The target is an XRE-family helix-turn-helix transcriptional regulator from Salinibacter ruber, possibly just one domain of it.

Target sequence: MTKSDLADRVREVRTEQGLTQQEVADRLGKTIQAVSKAENYTPKDGMTGFRITILEELTGEEVRGPLYEMD

Starting minibinder: MIKVNVDKDDENTITAGFYTDGEVLFYFDIYFEDGIIDAILVQEPDVSEEMRKKSKKEFKKISKEIKKKGAKTFDELYEAAKKASKIAAKILNQ

Structure prediction before any mutation:
Amino acid sequence: MTKSDLADRVREVRTEQGLTQQEVADRLGKTIQAVSKAENYTPKDGMTGFRITILEELTGEEVRGPLYEMD
Amino acid sequence: MIKVNVDKDDENTITAGFYTDGEVLFYFDIYFEDGIIDAILVQEPDVSEEMRKKSKKEFKKISKEIKKKGAKTFDELYEAAKKASKIAAKILNQ
């Protein structure tokens, strides 16, 4: 799973569960734009940890596996 | 109705998120490092063409204004960015 795939996965899981970005932000005590940043990959954005946090919160599963840069 | 949230993302970054119905339309990040101001606009992929055009216009206006005026401190920049972003939200709601 690449860093850009991780961001795409955050958006996918959230939308599959019918949650808004605001609802995810409220659960985690973050701003709504932080959730948007987690879902829109940019190089060197430093969001990998937060993306994993969102995924684990929404799925109840531990995120595992290697991450590779695809650039 | 478009709302805006303006916050300090870290010690060098101001973030202004524009949203409606619990979903972000776009955000700007404004960076302040060694007295140098830089800014970017990020739009959600599904924003309308009309909103994409309007948000670019507002971003360019704010970016130009804050870079021209400058700031001596991060807090000064934050207050200026907050004021400008709230005005932009009002314009986008007209």

All structures and binding changes here are computed predictions, not measurements.

## Round 1: Position 22

Q: The binder's Gly22, in a loop, makes backbone hydrogen bonds with the target's Gln21 and Gln22. Is changing Gly22 to His predicted to affect binding at all?

A: Yes, it weakens it. His22 rests against the target's Thr20 and keeps the bond to Gln22 but loses the one to Gln21. Glycine's flexibility may be what allows both.

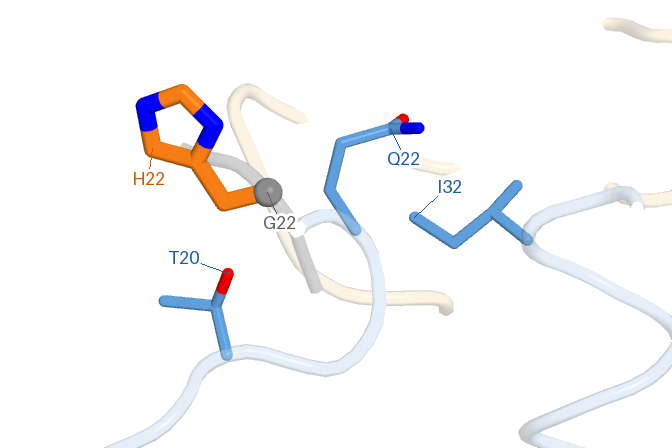
Gly22 to His near the target's Thr20, Gln22 and Ile32, with the old side chain gray, the new one orange and target residues blue. The close-ups each come from a single predicted structure, whose polar contacts are dashed; some don't hold up in repeat predictions, and the text doesn't count them.

## Round 2: Positions 9, 16 and 29

Q: The binder's Asp9 and Asp29 form salt bridges with the target's Lys37, while Ala16 grazes its Gln33. Do Asp9 to Val, Ala16 to Glu and Asp29 to Gln together weaken the modelled interaction?

A: Yes, greatly. Val9 makes no steady contact, Glu16 still only grazes Gln33, and Gln29 offers Lys37 an uncharged hydrogen bond. Losing both salt bridges is a likely cause, though no change is isolated.

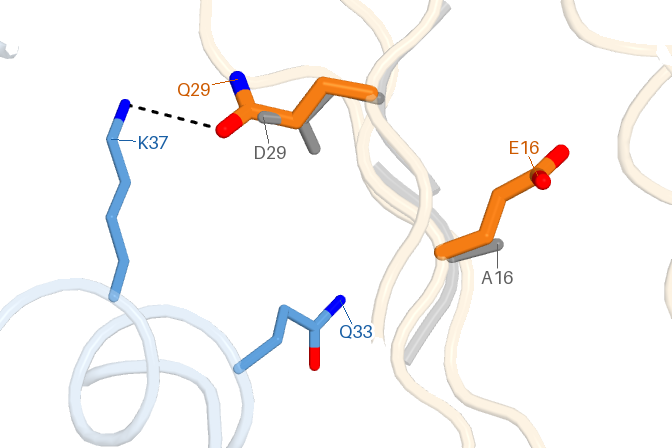
Asp29 to Gln and Ala16 to Glu, with the target's Gln33 and Lys37.

## Round 3: Positions 17, 21 and 29

Q: The binder's Gly17 and Asp21 brush the target's Gln33 and Thr20, respectively, and Asp29 pairs with its Lys37. With Gly17 to Lys, Asp21 to Glu and Asp29 to Pro, would predicted binding suffer?

A: Yes, badly. The binder cannot be placed reliably, so its contacts are unknown. Proline may disrupt the third strand, or lysine may crowd the interface.

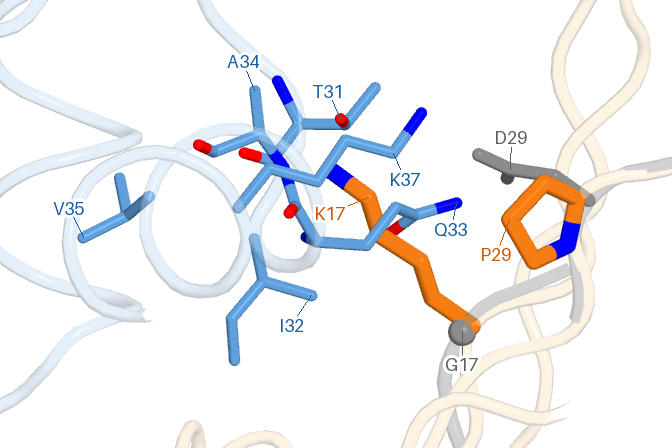
Asp29 to Pro and Gly17 to Lys, laid onto the parent's pose near the target's Gln33 and Lys37.

## Round 4: Position 9

Q: Asp9, on the binder's first strand, pairs with the target's Lys37. Is predicted binding lower or higher after Asp9 to Glu?

A: Neither; it is essentially the same. Glu9 keeps the salt bridge and lies against Lys37, which is probably flexible enough to meet either acid. The starting design remains the parent, the best so far.

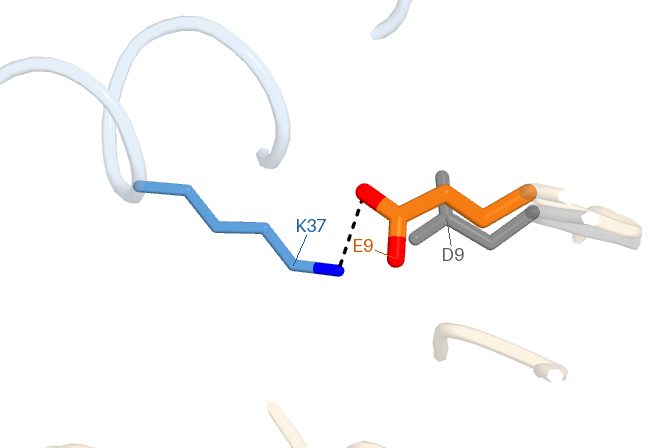
Asp9 to Glu beside the target's Lys37.

## Round 5: Positions 23, 27 and 29

Q: The binder's Glu23 pairs with the target's Arg14 and contacts Thr20 and Gln21. Its Tyr27 lies across the target's Gln33, Ser36 and Lys37, and its Asp29 pairs with Lys37. Do Glu23 to Lys, Tyr27 to Phe and Asp29 to Glu alter predicted binding?

A: Yes, they weaken it. Phe27 and Glu29 preserve their contacts, but Lys23 hardly reaches the target, and binder Asp9 loses its salt bridge. Reversing the charge near Arg14 may contribute.

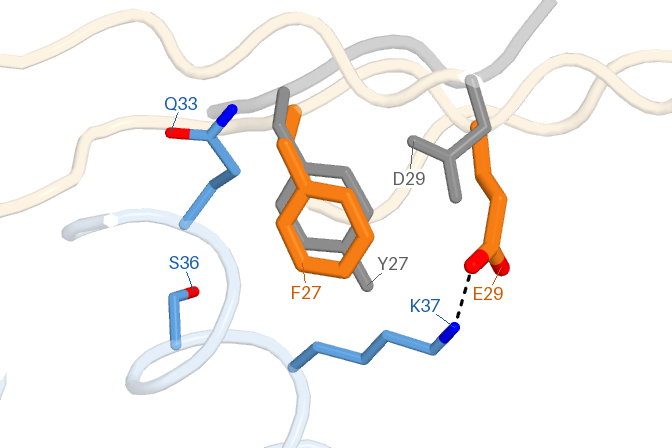
Tyr27 to Phe and Asp29 to Glu, with the target's Gln33, Ser36 and Lys37.

## Round 6: Position 24

Q: Val24, on the binder's third strand, nestles against the target's Ile32 and Ser36, and its backbone hydrogen-bonds to Gln21. Does Val24 to Leu weaken the computed interaction?

A: Yes, sharply, and no dependable complex emerges. Leucine is also hydrophobic, but its extra length may not fit where the binder's backbone comes so close.

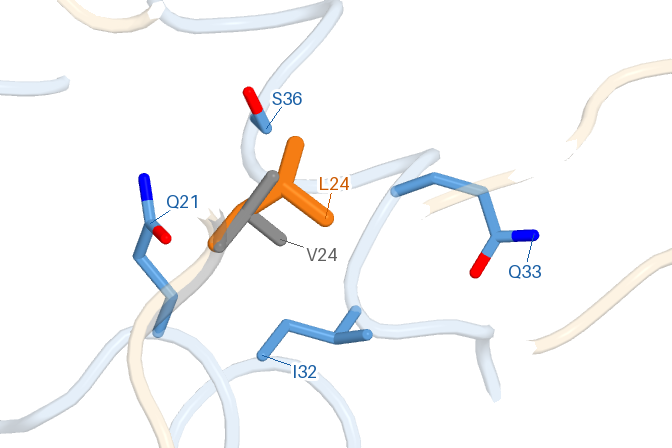
Val24 to Leu among the target's Gln21, Ile32, Gln33 and Ser36.

## Round 7: Position 24 again

Q: If the same Val24, against the target's Ile32 and Ser36, changes to Phe, would predicted binding suffer?

A: Yes, severely. The binder's placement is again uncertain. Two larger side chains faring this way suggest a tight space suited to valine.

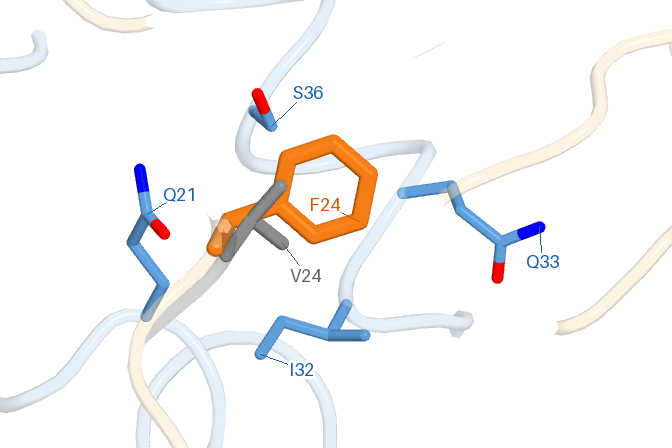
Val24 to Phe among the target's Gln21, Ile32, Gln33 and Ser36.

## Round 8: Position 44

Q: The binder's loop residue Glu44 pairs with the target's Arg11 and hydrogen-bonds to Gln21, Ser36 and Asn40, despite the like-charged Glu39 nearby. Is predicted binding lower or higher after Glu44 to Tyr?

A: Much lower. Tyr44 keeps those hydrogen-bond partners and adds Glu39, but the salt bridge disappears, as does binder Pro45's contact with Arg11. Added contacts apparently cannot replace the charge pairing.

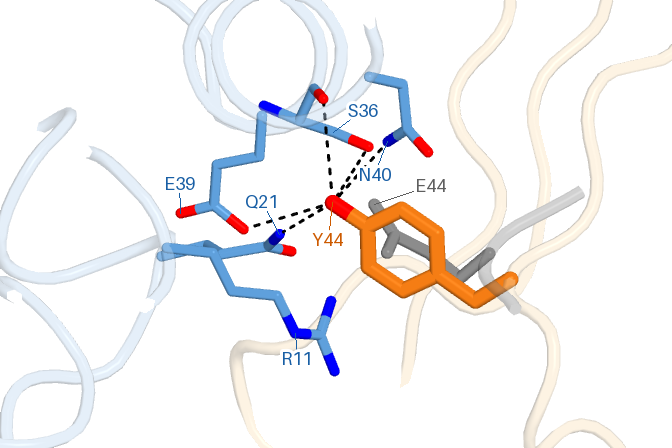
Glu44 to Tyr, with the target's Arg11, Gln21, Ser36, Glu39 and Asn40.

## Round 9: Positions 23, 29 and 44

Q: The binder's Glu23, Asp29 and Glu44 pair with the target's Arg14, Lys37 and Arg11, respectively. Do Glu23 to Arg, Asp29 to Met and Glu44 to Asp make any difference to modelled binding?

A: Yes, they weaken it greatly. Arg23 brings positive charge near Arg11, and Met29 merely leans on Lys37. The shorter Asp44 keeps its salt bridge but loses the hydrogen bonds. Any of these could contribute.

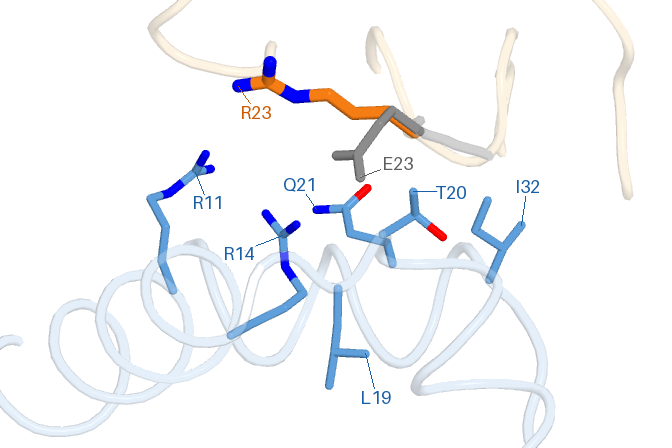
Glu23 to Arg near the target's Arg11, Arg14, Thr20 and Gln21.

## Round 10: Positions 9, 23 and 44

Q: The binder's Asp9, Glu23 and Glu44 pair with the target's Lys37, Arg14 and Arg11, respectively. Do Asp9 to Pro, Glu23 to His and Glu44 to Leu weaken the predicted interaction?

A: Yes, by a wide margin, leaving no trustworthy arrangement to inspect. Stripping these acids plausibly costs too much attraction to a positively charged surface.

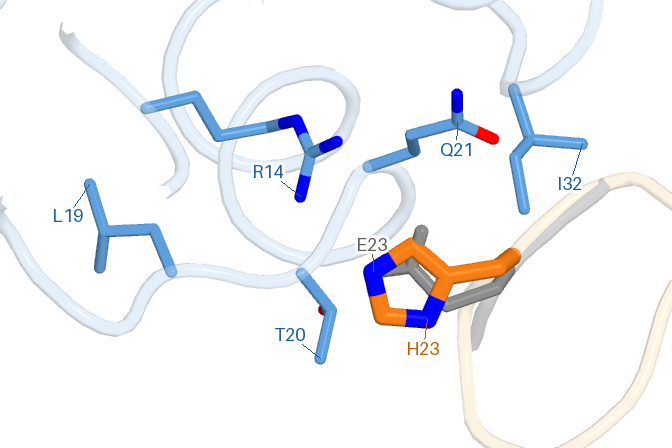
Glu23 to His near the target's Arg14, Thr20 and Gln21.

## Round 11: Positions 17 and 22

Q: The binder's Gly17 skims the target's Gln33, and its Gly22 bonds to the backbone of Gln21 and Gln22. With Gly17 to Ala and Gly22 to Glu, would computed binding suffer?

A: Yes, heavily. Ala17 presses on Gln33, which loses its hydrogen bonds to the backbone of binder Asn5 and Thr15. Glu22 gains a bond to Thr20 but loses Gln21, as histidine did, and approaches the target's own Glu23. Both sites may need glycine's small size.

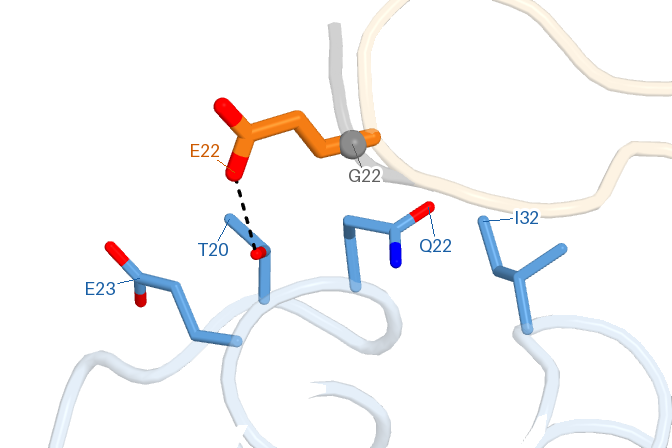
Gly22 to Glu near the target's Thr20, Gln22, Glu23 and Ile32.

## Round 12: Position 43

Q: Gln43, on the binder's fourth strand, has no steady target contact. Is predicted binding lower or higher after Gln43 to Val?

A: Higher, and this becomes the parent. Val43 only brushes the target's Asn40, and the small shifts elsewhere also occur in weaker variants, so contacts do not explain the gain. Valine favors strands and may steady neighboring Glu44.

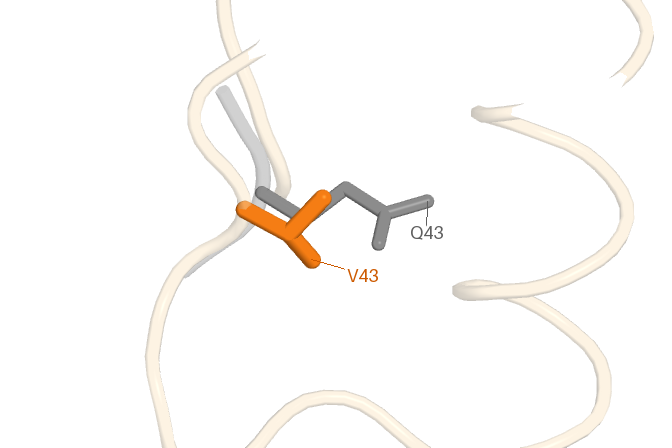
Gln43 to Val, with no target residue close enough to draw.

## Round 13: Positions 13, 23 and 66

Q: The binder's Thr13 grazes the target's Lys37, and its Glu23 contacts Arg14, Thr20 and Gln21. Ile66, in the binder's first helix, has no steady contact. Do Thr13 to Glu, Glu23 to Asn and Ile66 to Leu affect predicted binding?

A: Yes, they strengthen it, and all are carried forward. Glu13 adds a salt bridge to Lys37. Asn23 gives up Arg14 but keeps Thr20 and the bond to Gln21's backbone, while Leu66 stays off the interface. The new charge pair may help, but credit cannot be assigned.

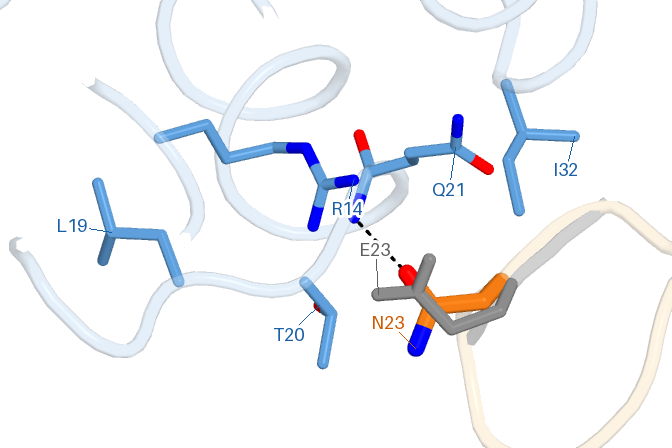
Glu23 to Asn near the target's Arg14, Thr20 and Gln21.

## Round 14: Positions 23, 27 and 44

Q: The binder's Asn23 touches the target's Thr20 and Gln21, its Tyr27 rests on Ser36 and Lys37, and its Glu44 links Arg11, Gln21, Ser36 and Asn40. Do Asn23 to Glu, Tyr27 to Phe and Glu44 to Asp weaken the modelled interaction?

A: Yes, markedly. Glu23 regains Arg14 and Phe27 keeps its contacts, but Asp44 again retains only Arg11. Its shorter reach is the likeliest cause, though it is never tested alone.

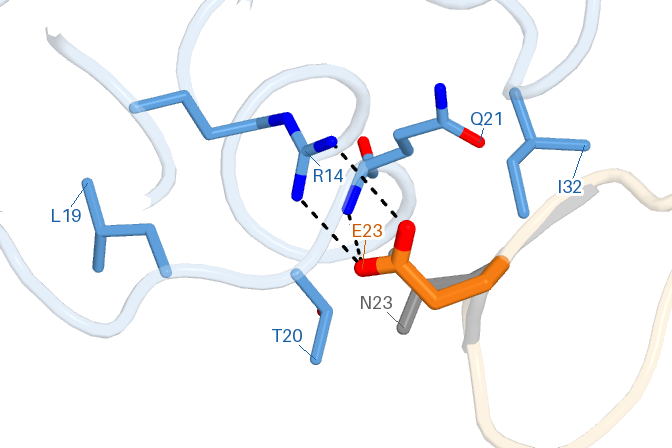
Asn23 to Glu near the target's Arg14, Thr20 and Gln21.

## Round 15: Positions 9 and 84

Q: The binder's Asp9 still pairs with the target's Lys37, while Ala84, in its second helix, has no steady contact. With Asp9 to Glu and Ala84 to Leu, would predicted binding suffer?

A: No, it would improve, giving a new parent. Glu9 leaves Lys37 and skims the target's Thr31 and Ala34, while binder Thr15 and Tyr27 gain contacts with Gln33. Leu84 stays off the interface and might firm up the fold. Glu9 was neutral in round 4, but on a parent without Glu13, so neither change earns sole credit.

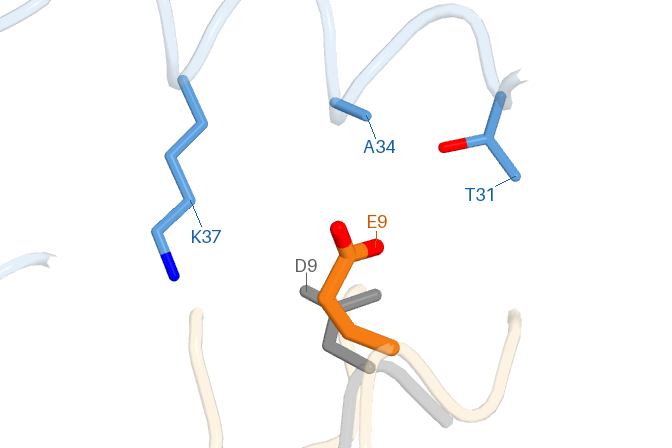
Asp9 to Glu near the target's Thr31, Ala34 and Lys37.

## Round 16: Positions 5, 24 and 45

Q: The binder's Asn5 hydrogen-bonds to the target's Gln33, its Val24 sits against Ile32 and Ser36, and its Pro45 rests on Arg11. Is predicted binding lower or higher after Asn5 to Phe, Val24 to Ile and Pro45 to Gly?

A: Far lower, with no reliable placement. Phenylalanine lacks asparagine's hydrogen-bonding groups, isoleucine may overfill valine's space, and glycine may loosen the loop. Their effects cannot be separated.

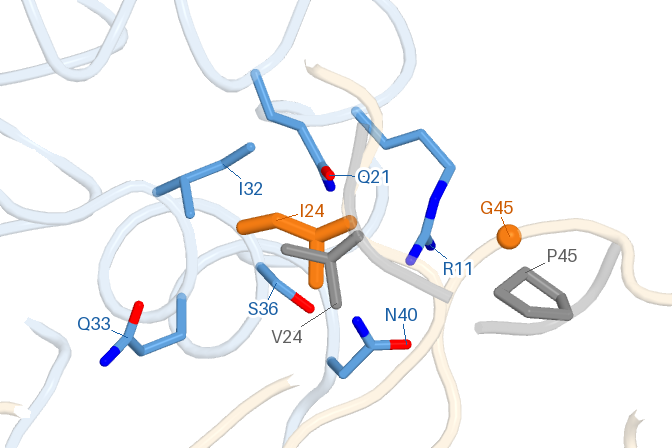
Val24 to Ile and Pro45 to Gly, laid onto the parent's pose near the target's Arg11, Ile32 and Ser36.

## What the predictions favor

The best design comes from round 15 and is predicted to bind far better than the start. It carries Asp9 to Glu, Thr13 to Glu, Glu23 to Asn, Gln43 to Val, Ile66 to Leu and Ala84 to Leu.

Final sequence: MIKVNVDKEDENEITAGFYTDGNVLFYFDIYFEDGIIDAILVVEPDVSEEMRKKSKKEFKKISKELKKKGAKTFDELYEAAKKLSKIAAKILNQ

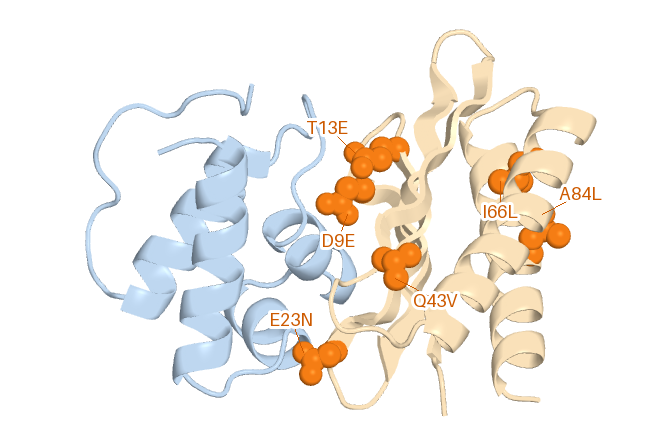
The final complex, with the target pale blue, the binder pale orange and side chains that differ from the start as orange spheres.

The predictions favor acids facing the target's Lys37, here Glu13 and Asp29, and glutamate at binder position 44, long enough to pair with Arg11 while hydrogen-bonding to Gln21, Ser36 and Asn40. Pairing with Arg14 appears dispensable, since Asn23 serves without it.

They also favor a close fit: binder Gly22 against the target's backbone, Val24 and Tyr19 on its Ile32, polar Asn5 and Thr15 around its Gln33, and an aromatic ring at binder position 27 across Gln33, Ser36 and Lys37. Strand-friendly Val43 helps despite scarcely meeting the target.

They argue against enlarging binder positions 22 or 24 and against removing the charge at 44. Less certainly, because the changes come in groups, they discourage shortening Glu44, enlarging Gly17, placing positive charge at 23 and stripping the acids around the target's Lys37.